Interviewer: How does a small helical binder cover a greasy patch of helices while also satisfying the charged and polar groups at its edge? That is the problem at this site on alkyl hydroperoxide reductase from Cytophagia.

The target sequence is: MNSPQTPQNIFPNWIRGLLLAATAYNILWGILIGWFPETFYQWVTETKNAAPSIIEWQGKAVLAMAAAYLACAIHPGKFWYLAFFGALTKLGGGIWFYYTILEQEVGKKGIFHLLMNDAIWIPFFVFIGFRALAYKKAKREMPPEEPA

The starting minibinder, 63 residues long, is: GPSYEEIEDALEAAVENDDDDGIEAVFFAVLDYIKEQGMSPAEGVPTFFRLTLKLTELFFKNQ

A model of the two together, with the target as the first chain:
Amino acid sequence: MNSPQTPQNIFPNWIRGLLLAATAYNILWGILIGWFPETFYQWVTETKNAAPSIIEWQGKAVLAMAAAYLACAIHPGKFWYLAFFGALTKLGGGIWFYYTILEQEVGKKGIFHLLMNDAIWIPFFVFIGFRALAYKKAKREMPPEEPA
Amino acid sequence: GPSYEEIEDALEAAVENDDDDGIEAVFFAVLDYIKEQGMSPAEGVPTFFRLTLKLTELFFKNQ
Repeated sequence: MNSPQTPQNIFPNWIRGLLLAATAYNILWGILIGWFPETFYQWVTETKNAAPSIIEWQGKAVLAMAAAYLACAIHPGKFWYLAFFGALTKLGGGIWFYYTILEQEVGKKGIFHLLMNDAIWIPFFVFIGFRALAYKKAKREMPPEEPA
Repeated sequence: GPSYEEIEDALEAAVENDDDDGIEAVFFAVLDYIKEQGMSPAEGVPTFFRLTLKLTELFFKNQ
């Protein structure tokens, strides 16, 4: 009896919908950071200092990750591994931002940025990455399918 | 090439059939549509985003 769906898709629709939410979130922040870097930088550092040129590239990287999350949502069977890539870039990017941009001087807006743009996403991406690995392992251990 | 409405109908059909290859194909089709229409980025990005929002709607339309 096959009441539980043996998924063709390694992610249920609510995970795919959350990946699309991550896509939209990264598009909005990527545009802000990449095309309005002075506004973003002064807001997040709570200073009036000029933004380093690297902030613009940070915005472009955030947009590139939006494309990765979109690909993962559209076809998780092909692109599931991008969830782990997302976790790594959020972790590495957050550490980089804390040390290099905030210079270990975090205000409320710096904490908000690190939390909402990096920290809360890491457990989600790690969870779905390992879910995908478990699915791929289970599929690999299935007998070869024979024609009926 | 197909109209935007035909692309959106194909997306709905692909989601209904759990056809991820079809969803991927539809997203390439909208890129071809944007190119065929000669859209600027100011026109093409909202068009692509519209399809993405439709996909989000379809994923959260639970039974």

Designer: Every structure and every verdict on binding here comes from computation rather than measurement. Each candidate is made from the running best and compared with it, beginning with the starting design. All edits are to the binder.

Interviewer: Rate F59K as positive, negative or null for affinity.

Designer: Strongly negative, by prediction. F59, on binder helix 3, rests against the target's N13, R16 and L20. With lysine, no reliable bound arrangement emerges. A positive charge is probably unwelcome between an arginine and a leucine.

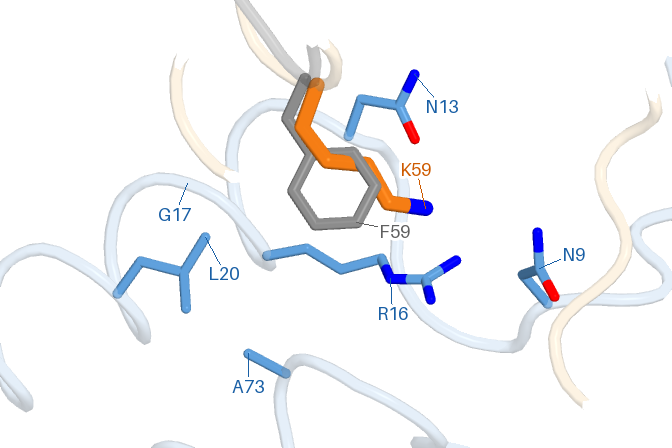
F59K laid onto the earlier design's pose, with the old side chain gray, the new one orange and target residues, including N13, R16 and L20, blue. Here and below, any dashes link polar atoms that lie close in one sampled model; the description keeps to bonds found in a majority of the models.

Interviewer: Describe the binding consequence of F59M+F60K.

Designer: Decline, and the predicted drop is large. The pair removes both the F59 ring and its neighbour F60, which lies over target G17, and the binder's placement becomes uncertain. Lost aromatic packing is a plausible cause, but I cannot divide the blame between the edits.

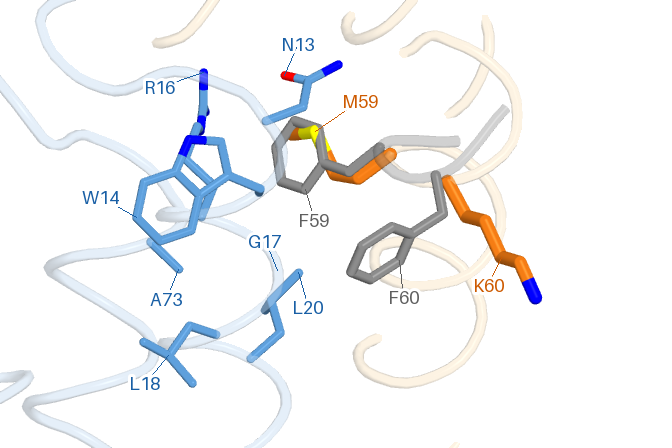
F59M+F60K beside target N13, R16, G17 and L20.

Interviewer: Does D21W gain or lose affinity?

Designer: It is predicted to lose a great deal. D21, on binder helix 2, hydrogen-bonds to target H75. Tryptophan puts a bulky ring in place of that small acceptor, which may be why the modelled complex is no longer trustworthy.

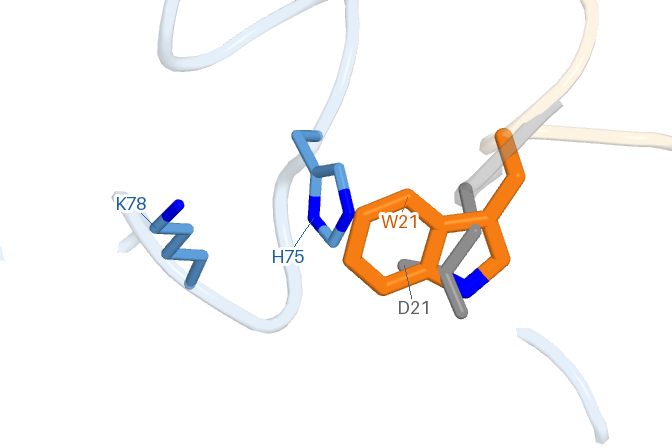
D21W with target H75 and K78.

Interviewer: Good or bad for binding: D21Q?

Designer: Very bad, in the prediction. Glutamine could in principle still bond to target H75, yet the binder finds no clear position. Both replacements remove a negative charge near target K78, so charge may matter here.

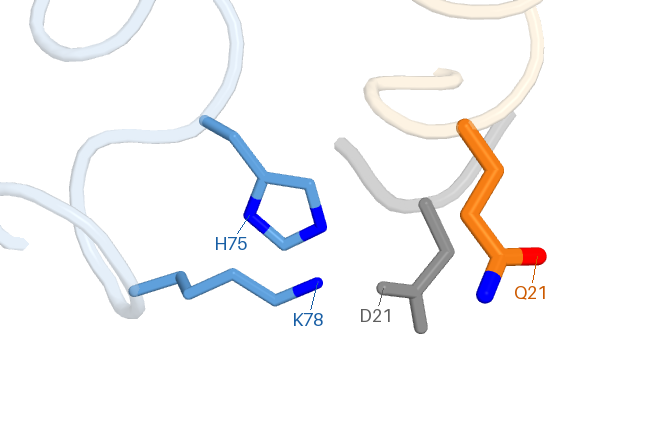
D21Q near target H75 and K78.

Interviewer: Is F48Y expected to keep, gain or lose binding?

Designer: Likely to lose it. F48, on binder helix 3, touches target L70, and tyrosine does too, so the contacts don't explain the loss. Perhaps the added hydroxyl is costly to hold against a nonpolar surface.

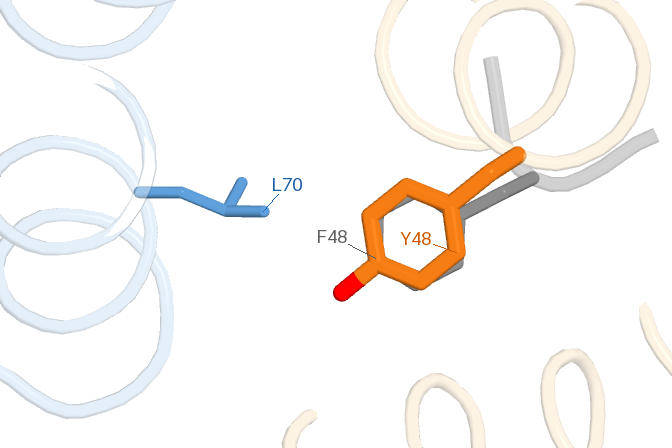
F48Y beside target L70.

Interviewer: How do you rate E24I for affinity: positive, negative or null?

Designer: Sharply negative, as modelled. E24, on binder helix 2, lies against target H75 and K78 and forms a salt bridge with the lysine. Isoleucine cannot pair with a charge, which may explain why this candidate has no convincing fit.

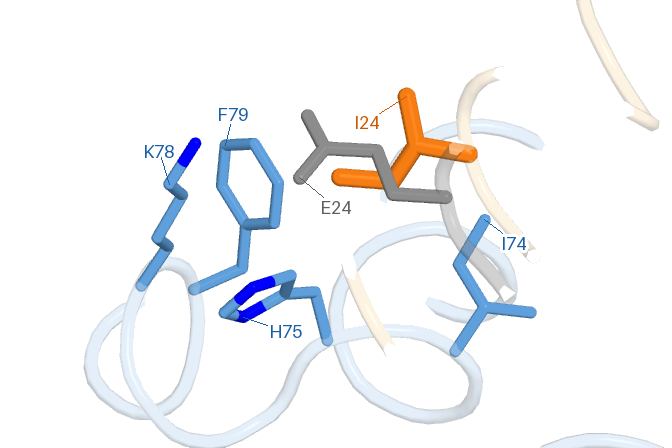
E24I with target I74, H75, K78 and F79.

Interviewer: A verdict on what F59L does to binding?

Designer: Decline, predicted to be steep. Leucine keeps the position hydrophobic, but the contacts with target N13, R16 and L20 give way to an uncertain complex. I infer that the ring's size or flat shape matters as well as its greasiness.

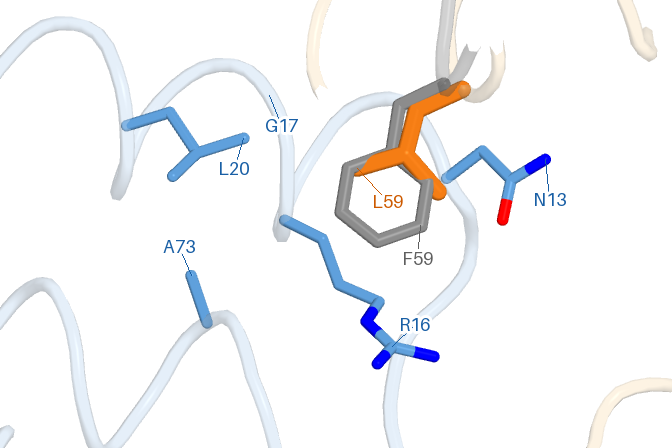
F59L near target N13, R16 and L20.

Interviewer: Tell me whether D20E+F48M gains or loses affinity.

Designer: It loses heavily in the prediction. D20, on binder helix 2, forms a salt bridge with target R16 and touches H75. Glutamate keeps the charge but lengthens its reach, while methionine replaces the ring against target L70 with a flexible chain. No dependable arrangement results, and either edit could be responsible.

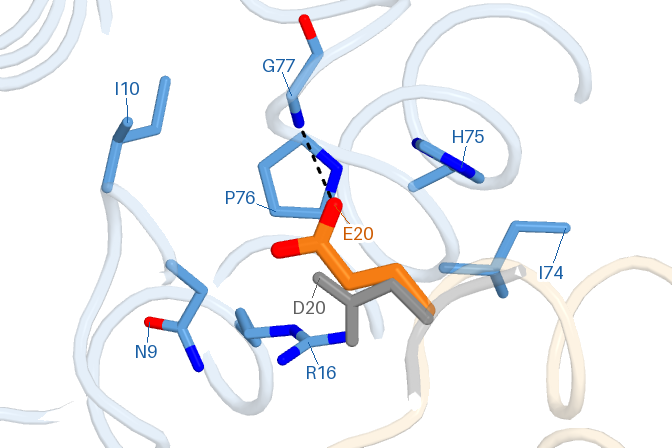
D20E with target R16, I74, H75 and P76.

Interviewer: Is D20G good or bad for binding?

Designer: Bad, by a wide computed margin. Glycine leaves no side chain to meet target R16 or H75, and the binder cannot be placed with confidence. Besides removing the salt bridge, it may loosen the helix.

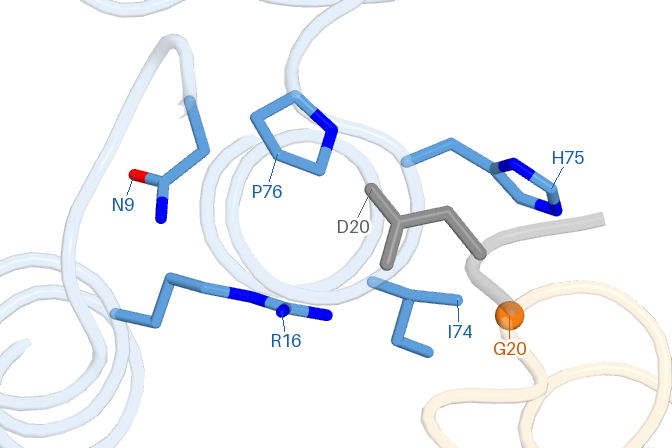
D20G near target R16 and H75.

Interviewer: Should I expect D20T to keep, gain or lose binding?

Designer: Expect a large loss. Threonine is polar but offers target R16 no opposite charge, and again the bound position is unresolved. Polarity alone seems insufficient. The starting design remains the running best.

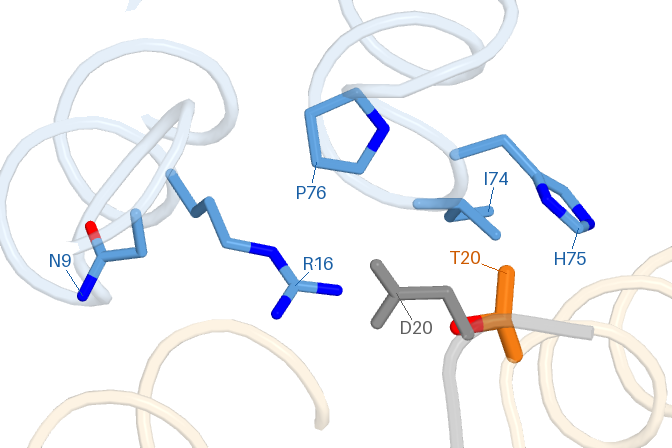
D20T beside target R16, I74 and H75.

Interviewer: Positive, negative or null for affinity: P41K?

Designer: Positive, the prediction says. Neither proline nor lysine at this spot on binder helix 3 makes a consistent contact with the target, so the contacts give no explanation. Replacing proline might let the helix settle differently. P41K is carried into the running best.

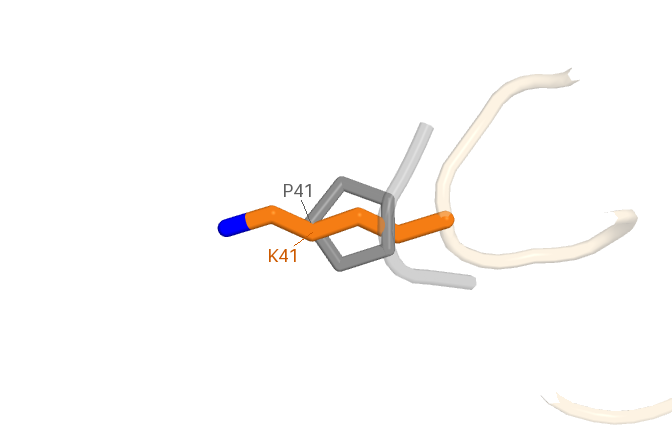
P41K, with no target residue close enough to be drawn.

Interviewer: Sum up the effect of F49L+Q63S on binding.

Designer: Improvement, as predicted. F49, on binder helix 3, has no stable partner, whereas leucine meets target A24 and I27. Binder position 63, in the terminal loop, only grazes target N13 and W14 before and after. Elsewhere, binder V45 now reaches target I31, F48 reaches I27, and F60 reaches L18. Leucine may help the helix lie closer, though neither edit is tested alone. Both join P41K in the running best.

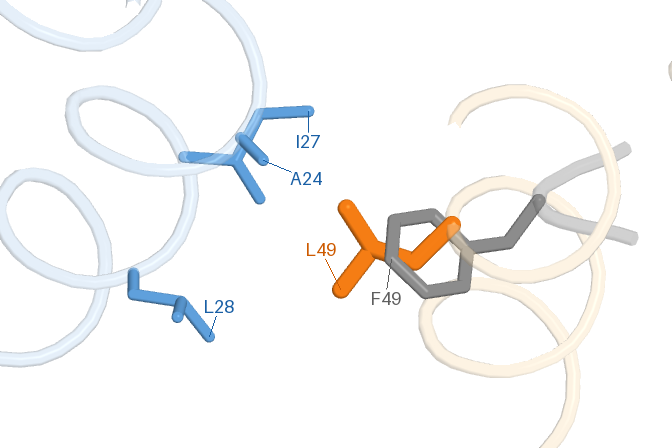
F49L with target A24, I27 and L28.

Interviewer: Does affinity rise or fall with F59E?

Designer: Predicted affinity falls a long way. In the running best, F59 covers target N13, R16, G17 and L20, while glutamate yields no credible complex. Even with an arginine nearby, an acid apparently cannot stand in for the ring's broad surface.

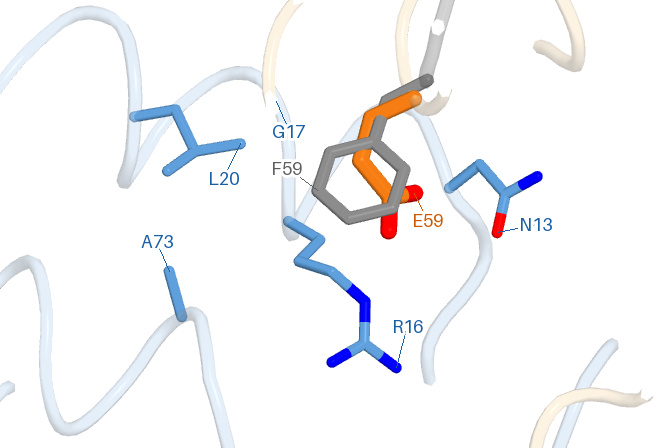
F59E beside target N13, R16, G17 and L20.

Interviewer: And V45Y, good or bad for binding?

Designer: Bad, as computed. V45, on binder helix 3, sits against target I31. Tyrosine only brushes I31 and W35, and binder L49 loses touch with target I27. The larger side chain may hold this stretch of helix away.

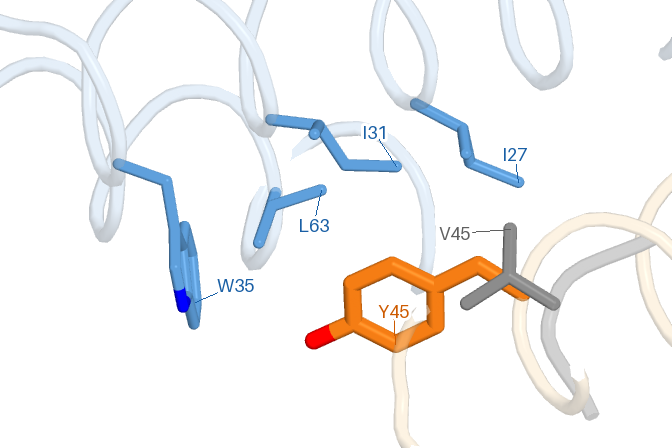
V45Y with target I27, I31 and W35.

Interviewer: Would L55F be expected to keep, gain or lose binding?

Designer: It is expected to lose much of it. L55, on binder helix 3, contacts target L20. Phenylalanine keeps that and adds target A73 and I74, while binder T52 picks up target L70. However, binder E24, F27 and V45 lose their respective contacts with target I74, L70 and I31. The ring seems to win local contacts by disturbing the wider fit.

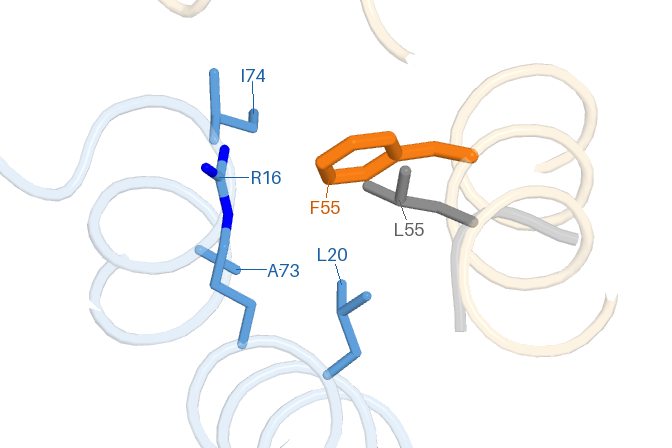
L55F near target L20, A73 and I74.

Interviewer: Give me your affinity rating for D20L.

Designer: Strongly negative, in the model. The salt bridge to target R16 goes, and leucine merely skims R16, I74 and H75. Binder D21 loses its hydrogen bond to target H75, and binder E24 loses both target I74 and its salt bridge with K78. A new bond from E24 to H75, and a contact from binder T56 to target G17, apparently don't compensate.

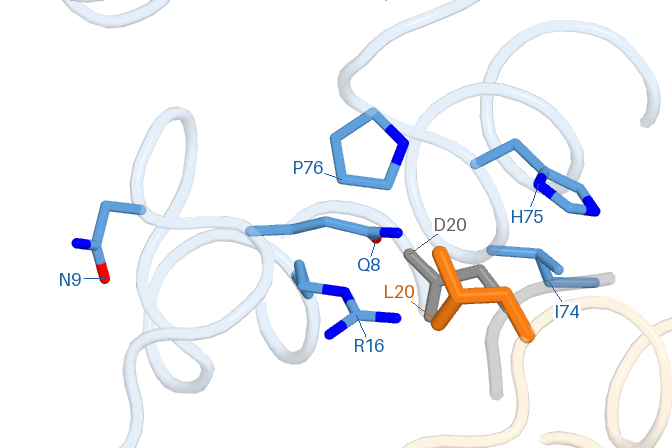
D20L with target R16, I74 and H75.

Interviewer: What verdict describes binding after F60I?

Designer: Decline, and a severe one by prediction. Binder F60 spans target W14, G17 and L18. Isoleucine holds none of them steadily, and binder F59 slips off G17 too. Glycine leaves a hollow on a helix surface, which a ring probably fills better than a shorter, branched side chain.

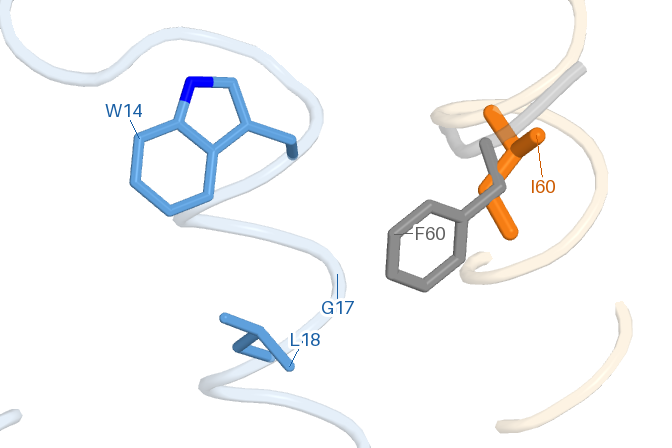
F60I beside target W14, G17 and L18.

Interviewer: Does L55A gain or lose affinity for the target?

Designer: It gains, and the predicted gain is large. Alanine still touches target L20, while binder V45 adds target W35, binder T52 adds target A24, and binder E24 hydrogen-bonds to target H75. In exchange, binder D20 and D21 let go of H75, and E24 leaves target I74. Given the opposite result with phenylalanine, I infer that less bulk here lets helix 3 settle along the target. L55A is kept in the running best.

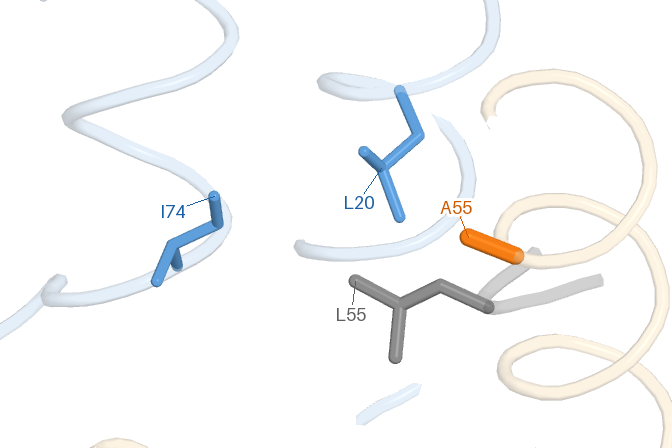
L55A with target L20 and I74.

Interviewer: Which design comes out best overall?

Designer: The one carrying P41K+F49L+L55A+Q63S. It ranks far above the start in predicted binding, and its interface is modelled with confidence.

Its sequence is: GPSYEEIEDALEAAVENDDDDGIEAVFFAVLDYIKEQGMSKAEGVPTFLRLTLKATELFFKNS

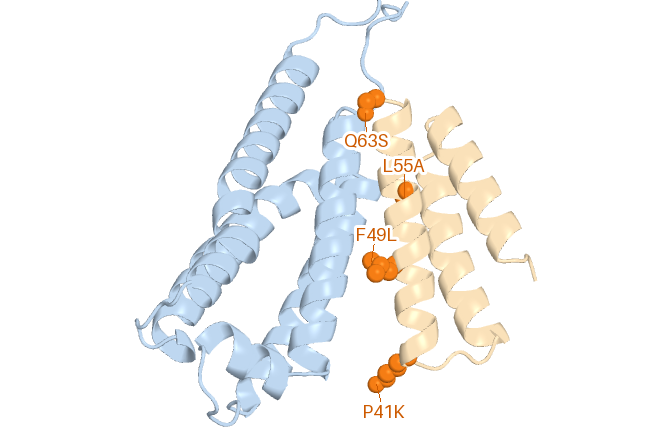
The whole final complex, with the target pale blue, the binder pale orange and the side chains that differ from the start as orange spheres.

Interviewer: So what does this target want from a binder?

Designer: The predictions favor a long, mostly nonpolar face on helix 3, with bulk in particular places. They favor phenylalanine at binder positions 59 and 60, the first over target N13, R16 and L20, the second over W14, G17 and L18. They prefer a small alanine at 55, facing target L20, phenylalanine at 48, against I27 and L70, and a compact valine at 45, against I31 and W35. Leucine at 49 fits target A24 and I27, although it shares its credit with serine at 63. Lysine is preferred to proline at 41 and touches target W35 in the final model, but its benefit appears before that contact does.

On helix 2, binder I23 and F27 cover target I74, and acids are favored along the polar edge. Binder D20 pairs with target R16, and binder E24 bonds to target H75. D21 also does better than either replacement, although its hydrogen bond is absent from the final model.

The predictions argue against removing those acids, giving up the rings at 59 and 60, adding a hydroxyl at 48, or putting large aromatic side chains at 45 or 55.